# Fitting a nanobody to the sheet face of a DUF1499 protein

The face of a β-sheet poses a chemical problem: hydroxyl groups, greasy side chains and charges lie side by side, and a binder must cover them while making up for the water it displaces. The target here, a DUF1499 domain-containing protein from Actinomycetes, presents such a surface to a nanobody. Every structure and binding outcome below is predicted by computation, not measured.

Target sequence: MGFTASTTQAFQYSLPYEQVFNAAMSALQAVDKATLTGADINARFITFETPFSFTSYGERIVVGFIPNEQGVIVEVTCTTKGMPNLMQNGRNRKLIARFMDALSGLVQSTAVEVTAS

Starting nanobody: EVQLVESGGGLVQPGGSLRLSCAASGFFFSFYAMSWVRQAPGKGLEWIGRIDSDGSTKYNPSLKSLVTISRDNSKNTLYLQMNSLRAEDTATYYCARDIFGGFGDYYGFGALVYWGQGTTVTVSS

Predicted complex (target, then binder):
Amino acid sequence: MGFTASTTQAFQYSLPYEQVFNAAMSALQAVDKATLTGADINARFITFETPFSFTSYGERIVVGFIPNEQGVIVEVTCTTKGMPNLMQNGRNRKLIARFMDALSGLVQSTAVEVTAS
Amino acid sequence: EVQLVESGGGLVQPGGSLRLSCAASGFFFSFYAMSWVRQAPGKGLEWIGRIDSDGSTKYNPSLKSLVTISRDNSKNTLYLQMNSLRAEDTATYYCARDIFGGFGDYYGFGALVYWGQGTTVTVSS
């Protein structure tokens, strides 16, 4: 139970962290009207958001990068701005998929979805 | 699915101490900052503090002398140590997933997108 509608998904790449981080900075541009709000290669986060409009509350996206022995996990959380509703989970998943498709295209590698324990 | 589960609440006498725990699952815990928030009966939410992934902490100045936040990344567990408890510390205590450092400050409560169900602390003689 939470106060907002959030969707979190994680994906394993077999690539070095810095390569994936740098590609993600470009991949967010594939999300329509996305605006970068923060990036820190040492803390391993990128944040961006999509705008509030007449028909949409917009979203806030946090991308975390977890290096491991296989490469790097990219964990994406997409949160609806404003009052949540149950329909927002599908929209959040579509936004995450759009970002991840762009990232995979830029690094020419397919990520495998993973689950944290 | 992301889950946060608080435990350790209960009845404690004034002047007593209590340690709360928050068990995290469904996300890569060691990567995230974590916050504690409380809500006294009939009151609004009060942010207690945050601990970053590297263990660095920031506290609500009004509570700084009363609380200590720690984490054990190997156990996916967040802790809140409370000392010298007073009746006004009676509240439901929540853990919440936060974002790193200045990004958490930028978004305020908006960064806290996953919360536990809370654990109740009652300070009464």
């Amino acid at each position: 139970m939470g106060f907002t509608a959030s969707t979190t998904q994680a994906f394993q790449y077999s690539l070095p962290y810095e390569q994936v981080f740098n590609a993600a900075m470009s991949a967010l541009q594939a999300v329509d009207k996305a605006t970068l709000t923060g990036a820190d290669i040492n803390a391993r986060f990128i944040t961006f958001e999509t705008p509030f409009s007449f028909t949409s509350y917009g979203e806030r996206i946090v991308v975390g990068f977890i290096p491991n022995e296989q490469g790097v996990i990219v964990e994406v959380t997409c949160t609806t701005k404003g009052m949540p509703n149950l329909m927002q989970n599908g929209r959040n998943r579509k936004l995450i998929a759009r970002f991840m498709d762009a990232l995979s295209g830029l690094v020419q590698s397919t990520a495998v979805e993973v689950t944290a324990s | 699915e992301v889950q946060l589960v608080e435990s350790g609440g209960g009845l404690v006498q004034p002047g007593g101490s209590l340690r709360l725990s928050c068990a995290a699952s469904g996300f890569f815990f060691s990567f995230y900052a974590m916050s504690w928030v409380r809500q006294a009966p009939g009151k609004g939410l009060e942010w207690i503090g945050r601990i970053d992934s590297d263990g660095s902490t920031k506290y609500n100045p009004s509570l700084k002398s009363l609380v200590t936040i720690s984490r054990d990344n190997s156990k996916n567990t967040l802790y809140l140590q409370m000392n010298s408890l007073r009746a006004e510390d009676t509240a439901t205590y929540y853990c919440a997933r936060d974002i790193f450092g200045g990004f958490g400050d930028y978004y305020g409560f908006g960064a806290l997108v996953y919360w536990g169900q809370g654990t109740t602390v009652t300070v009464s003689s």

Residues are numbered sequentially along each chain, not by an antibody scheme. Every swap is in the nanobody, and each mutant is compared with the parent, meaning the best design so far.

## 1. F29I and G110D

Does the F29I, G110D mutant hold onto the target as well as the parent? No, it is predicted to hold on far less well.

In the parent, F29 in CDR1 has no lasting target contact, while the backbone of G110 in CDR3 hydrogen-bonds to target R60. The mutant cannot be placed reliably on the target, and neither swap can be blamed alone.

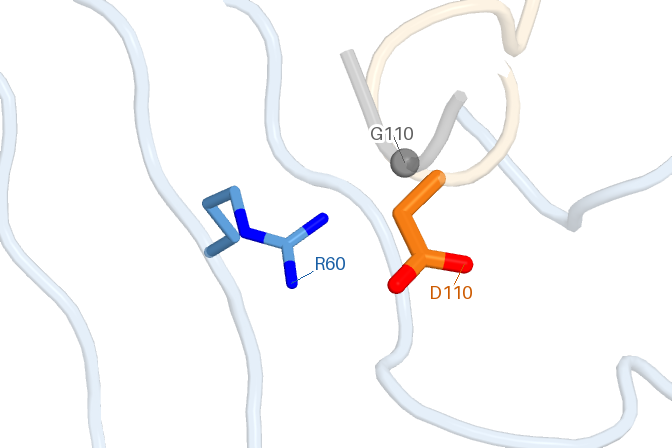
G110D laid onto the parent's pose near target R60, with the old residue gray, the new one orange and the target's residues blue. The close-ups each come from a single predicted structure, whose polar contacts are dashed; the text follows the consensus of the predictions, so the two can differ.

## 2. Y114H

Does binding survive Y114H intact? No, predicted binding weakens sharply.

Y114 in CDR3 rests against target S6 and T8 and hydrogen-bonds to both the side chain and backbone of T8. Histidine can also form hydrogen bonds, but its shorter reach probably cannot reproduce this arrangement.

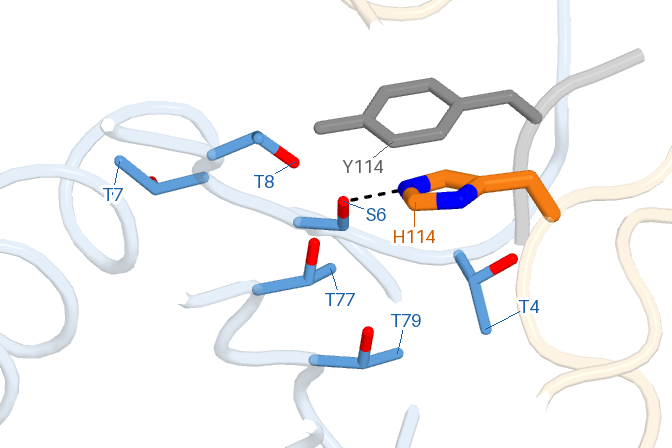
Y114H among target S6, T7, T8, T77 and T79.

## 3. F31D

Is F31D affinity-enhancing, affinity-reducing or neutral? It is modelled as strongly affinity-reducing.

F31 in CDR1 lies across target R44, F45, G64, F65 and I66. Aspartate removes the ring and brings a charge to a largely nonpolar patch, a likely cost even with an arginine nearby.

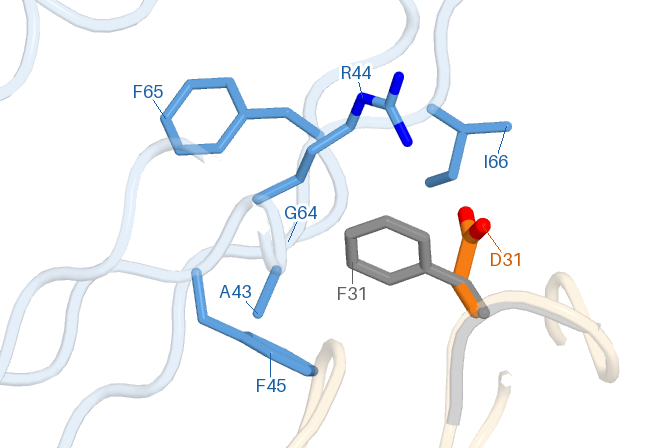
F31D laid onto the parent's pose beside target R44, F45, G64, F65 and I66.

## 4. R97Y and F100M

Do R97Y and F100M leave binding unchanged? No, computed binding goes down steeply.

In the parent's CDR3, R97 hydrogen-bonds to target T77, and F100 leans on target A43 and F45. The mutant has no dependable pose, and the loss could come from the altered hydrogen-bond donor, the missing ring or both.

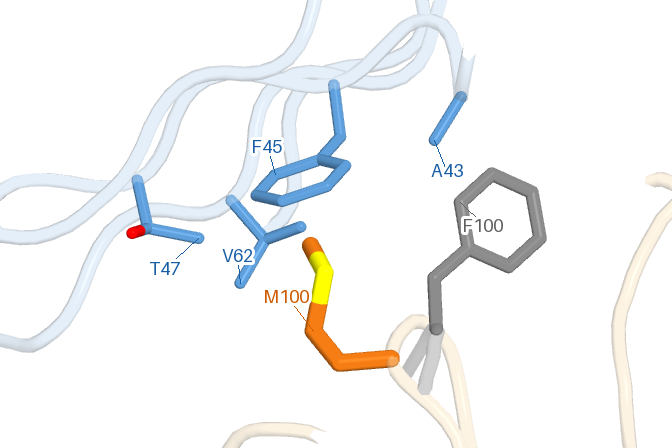
F100M with target A43, F45, T47 and V62.

## 5. Y114F

Is there any binding benefit from Y114F? None, and it is predicted to be a serious liability.

Phenylalanine keeps the ring that meets target S6 and T8 and lacks only the hydroxyl. Together with the histidine mutant, this suggests that bonding to target T8 takes a polar group held at tyrosine's full length.

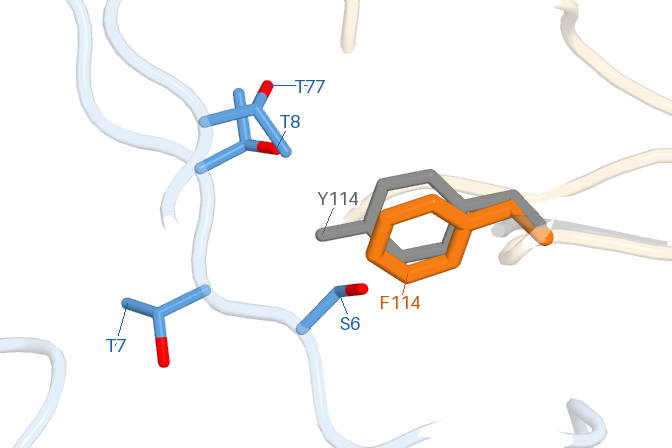
Y114F laid onto the parent's pose by target S6, T7, T8 and T77.

## 6. F27A

Does the F27A mutant keep the parent's hold on the target? No, its predicted hold is much weaker.

F27 in CDR1 only grazes target E75, A116 and S117, so its contacts do not explain so large a loss. The ring may instead help to shape the loop.

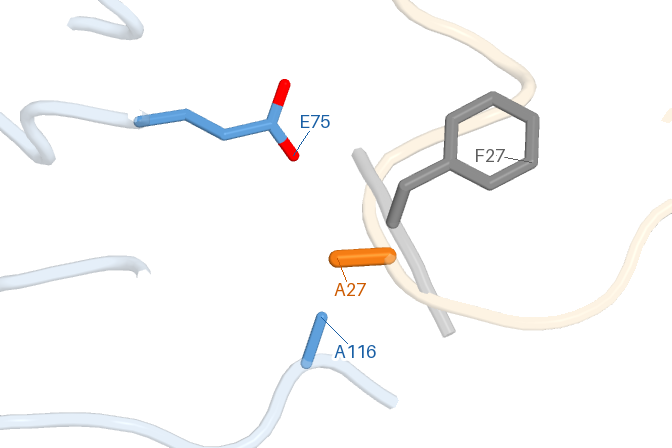
F27A near target E75 and A116.

## 7. F28K and F31L

Does binding come through F28K and F31L intact? No, it is expected to weaken greatly.

F28 in CDR1 nestles against target A10, I66, I73, E75 and A116, and its backbone hydrogen-bonds to E75. Lysine brings a charge to this mostly greasy patch, while leucine shrinks binder position 31. Either could be responsible.

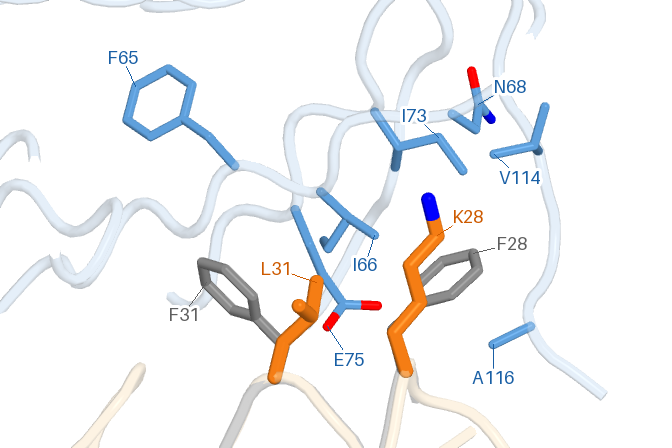
F28K and F31L laid onto the parent's pose with target F65, I66, I73, E75 and A116.

## 8. F28A and G110D

Do F28A and G110D together enhance affinity, reduce it or leave it alone? They greatly reduce predicted affinity.

Alanine removes the ring that covers target I66 and I73, and aspartate replaces the flexible glycine bonded to target R60. G110D again comes with another swap, so its own effect is unknown.

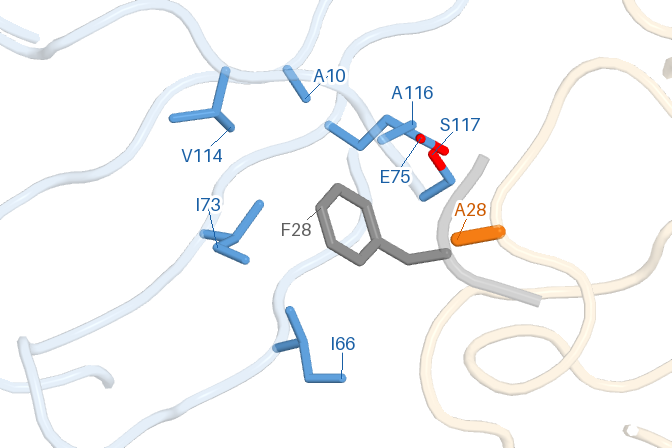
F28A with target A10, I66, I73, E75 and A116.

## 9. Y107Q

Does Y107Q leave binding where it was? No, modelled binding falls a long way.

Y107 in CDR3 hydrogen-bonds to target T37 and lies against target R60. Glutamine is polar too, but it probably lacks the reach and flat surface to do both jobs.

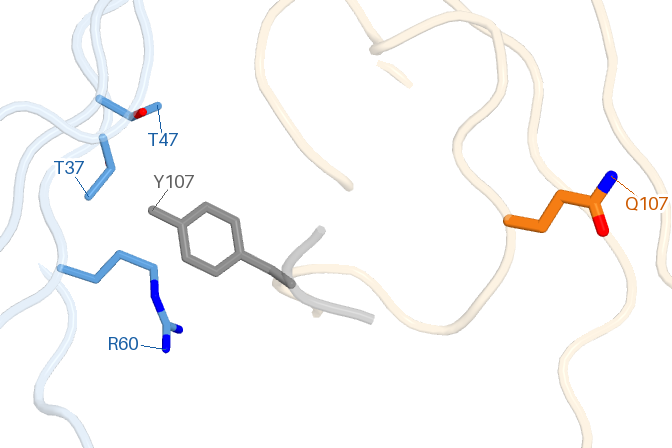
Y107Q laid onto the parent's pose near target T37, T47 and R60.

## 10. Y32H and F100L

Do Y32H and F100L bring any binding benefit? None, as the pair is a predicted liability.

Y32 in CDR1 touches target F45 and E75 and hydrogen-bonds to the glutamate. Histidine may fall short of that bond, and leucine takes away the ring beside target A43 and F45. No trustworthy pose emerges to test either idea.

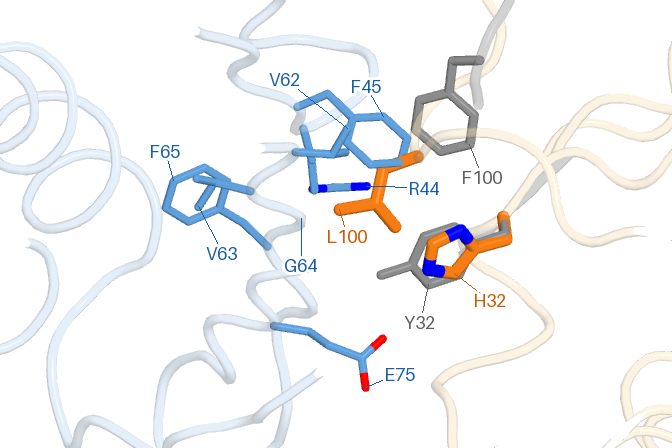
Y32H and F100L laid onto the parent's pose with target R44, F45, V62 and E75.

## 11. F100L

Does the mutant with F100L alone hold on as well as the parent? No, it is computed to hold on far less well.

Leucine is still hydrophobic, so the contact with target A43 and F45 seems to need a larger, flatter side chain. The contacts do not explain why the loss is milder when Y32H is also present.

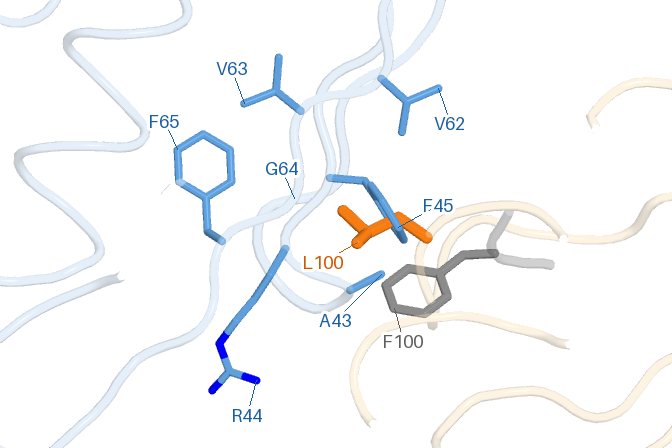
F100L laid onto the parent's pose by target A43, R44, F45 and G64.

## 12. V113N

Does binding survive V113N intact? No, it weakens severely in the prediction.

V113 in CDR3 sits against target S6 and T79. Although both carry hydroxyls, they may offer asparagine no well-aimed hydrogen bond to repay the water it sheds. The starting design remains the parent.

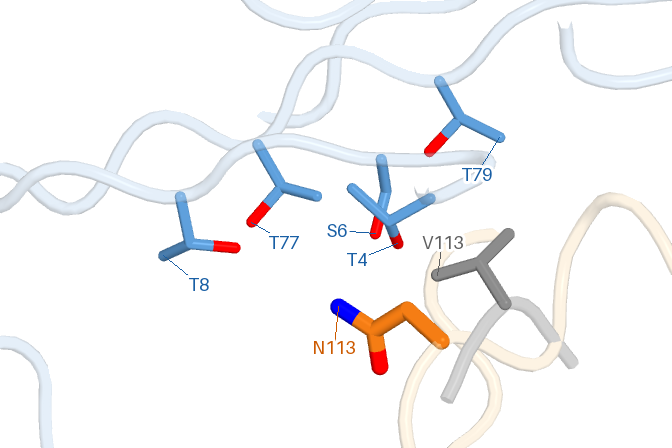
V113N among target T4, S6, T8, T77 and T79.

## 13. D105Y and F109E

Is the D105Y, F109E mutant affinity-enhancing, affinity-reducing or neutral? It is predicted to be strongly affinity-enhancing.

Neither CDR3 position makes a persistent target contact in the parent. In the mutant, Y105 settles against target F45, while E109 still has no regular partner. The new ring contact may help, as may trading an unengaged greasy side chain for a charged one, but the credit cannot be divided. Both swaps are carried forward into the new parent.

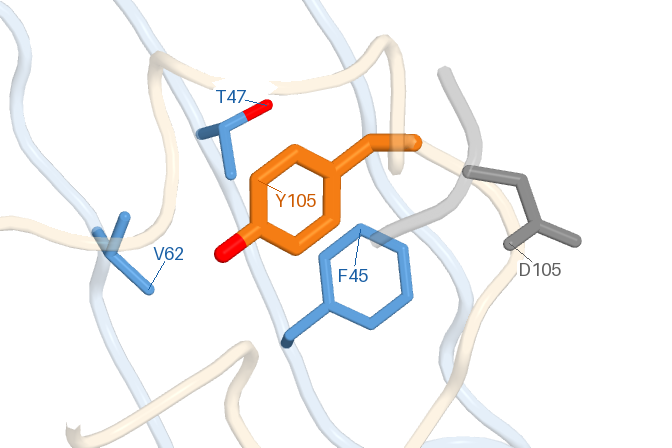
D105Y near target F45, T47 and V62, with the old binder laid onto the new pose.

## 14. F28A

Does F28A leave this parent's binding unchanged? No, predicted binding drops sharply.

Here F28 presses on target I66, I73, E75 and A116, and the alanine mutant finds no convincing pose. With the swap now isolated, the likely lesson is that a methyl group cannot cover this patch.

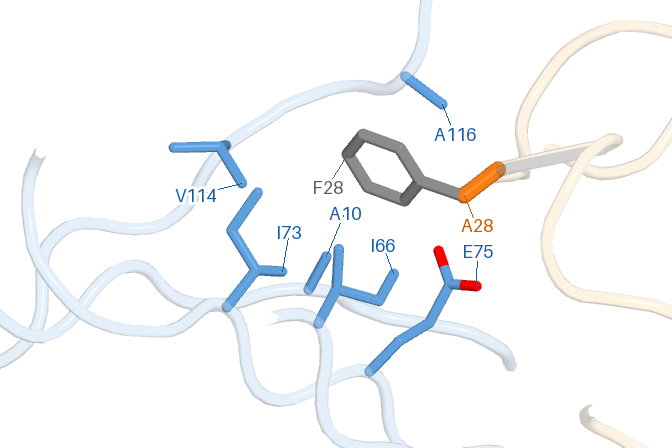
F28A laid onto the parent's pose with target A10, I66, I73, E75 and A116.

## 15. G110Y

Is there any binding benefit from G110Y? Yes, there is a predicted benefit.

In this parent, G110 only brushes target R60. Tyrosine spreads over target T47, R60, I61 and V62 and hydrogen-bonds to target T37, apparently filling unused space with a ring and a well-placed hydroxyl. Binder E109 also comes to rest against target R60. G110Y is kept, and this mutant becomes the parent.

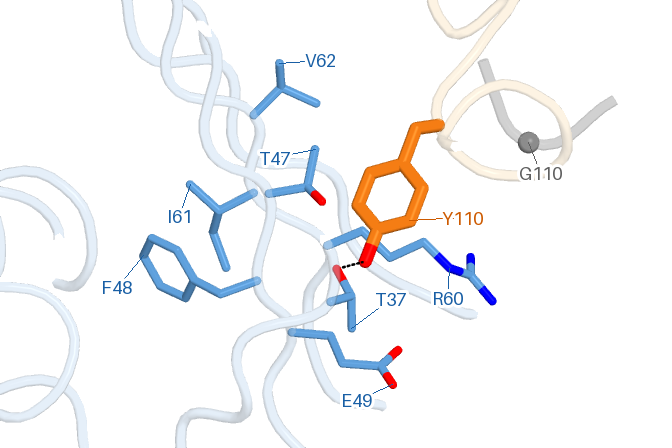
G110Y with target T37, T47, R60, I61 and V62, the old binder laid onto the new pose.

## 16. Y110A

Does the Y110A mutant still hold onto the target as well as before? No, its modelled hold is far weaker.

Alanine keeps none of the tyrosine's contacts, and binder E109 no longer lies against target R60. The advantage of Y110 therefore seems to come from its large side chain, and not merely from replacing a flexible glycine.

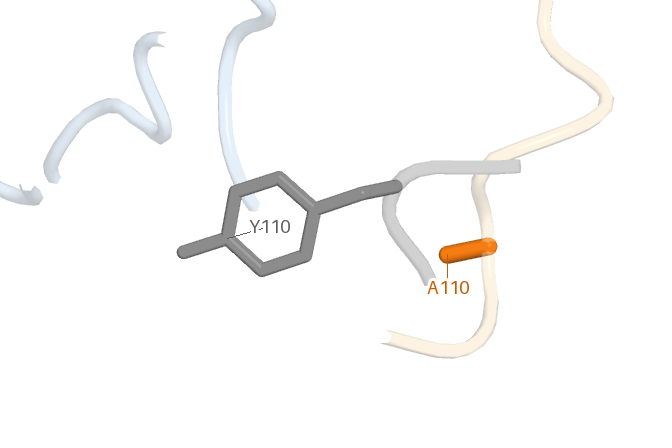
Y110A with the old binder laid onto the new pose and no target residue near enough to draw.

## 17. E109W

Does binding come through E109W intact? No, computed binding weakens greatly.

The parent's E109 forms a salt bridge with target R60, whereas tryptophan finds no stable contact. Binder Y110 also loses its hydrogen bond to target T37 and its contacts with target T47 and V62. The two neighbouring binder residues appear to hold each other in place.

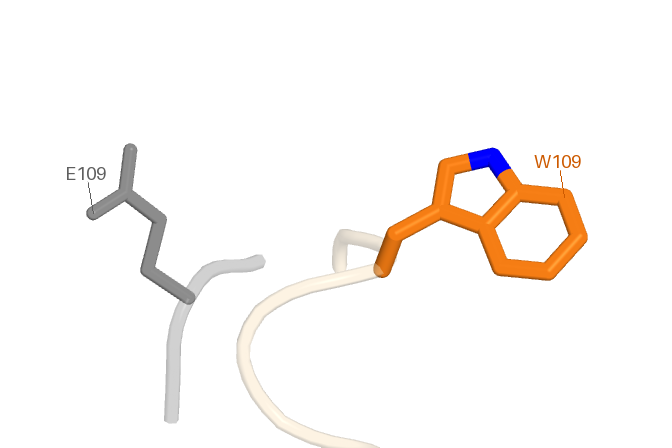
E109W with the old binder laid onto the new pose and no target residue within drawing range.

## 18. F100L

In this parent, does F100L enhance affinity, reduce it or prove neutral? It greatly reduces predicted affinity.

F100 now lies against target R44, G64 and I66, a shift from its starting partners. The leucine mutant again cannot be positioned with confidence, which suggests that the ring matters in both settings. The parent stands.

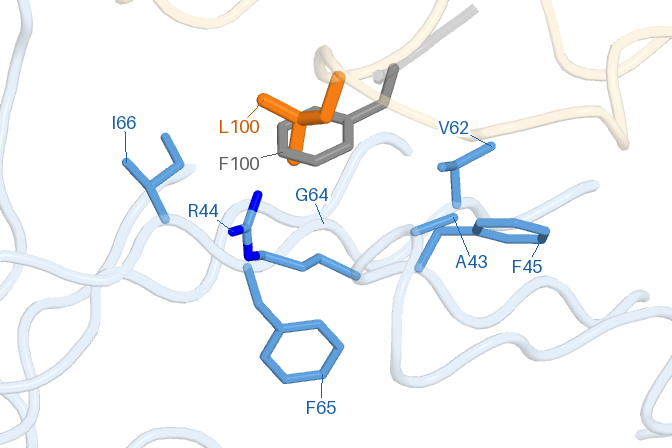
F100L among target R44, F45, G64, F65 and I66.

## The resulting design

The best design overall carries D105Y, F109E and G110Y. Its interface is modelled with confidence, and it is predicted to bind far better than the start.

Final nanobody: EVQLVESGGGLVQPGGSLRLSCAASGFFFSFYAMSWVRQAPGKGLEWIGRIDSDGSTKYNPSLKSLVTISRDNSKNTLYLQMNSLRAEDTATYYCARDIFGGFGYYYGEYALVYWGQGTTVTVSS

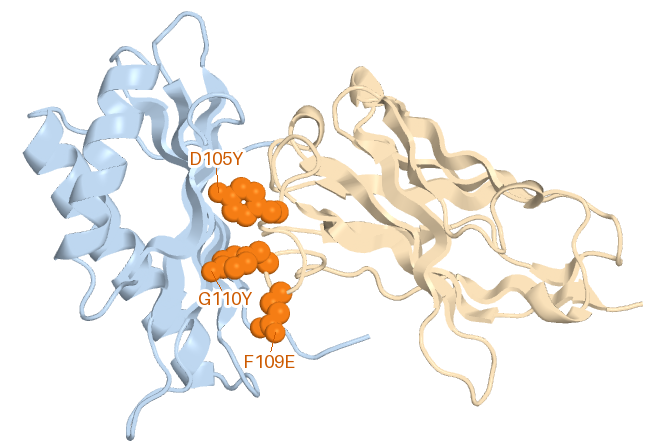
The whole final complex, with the target pale blue, the binder pale orange and the side chains that differ from the start as orange spheres.

## What this target wants from a binder

The predictions favor aromatic rings over the sheet's nonpolar patch. Binder F28, F31 and F100 converge on target I66, and at position 100 even leucine is a poor substitute. Nonpolar binder V113 suits the spot beside target T79.

Around that patch, they favor polar groups with the reach to meet a partner. Binder Y114 bonds to target T8, binder Y110 bonds to target T37 while covering the neighbouring strands, and binder E109 pairs with target R60. Binder Y32 and R97 bond to target E75 and T77 respectively, though neither is tested alone. Binder Y105 is not isolated either, and it is not among the final contacts.

The predictions argue against shrinking the interface rings, removing the hydroxyl of binder Y114, placing aspartate at binder position 31 or asparagine at 113, and trading the acid at 109 for a bulky ring. They also favor keeping binder F27 and Y107: neither is a main contact in the final complex, but replacing either is costly in the starting design.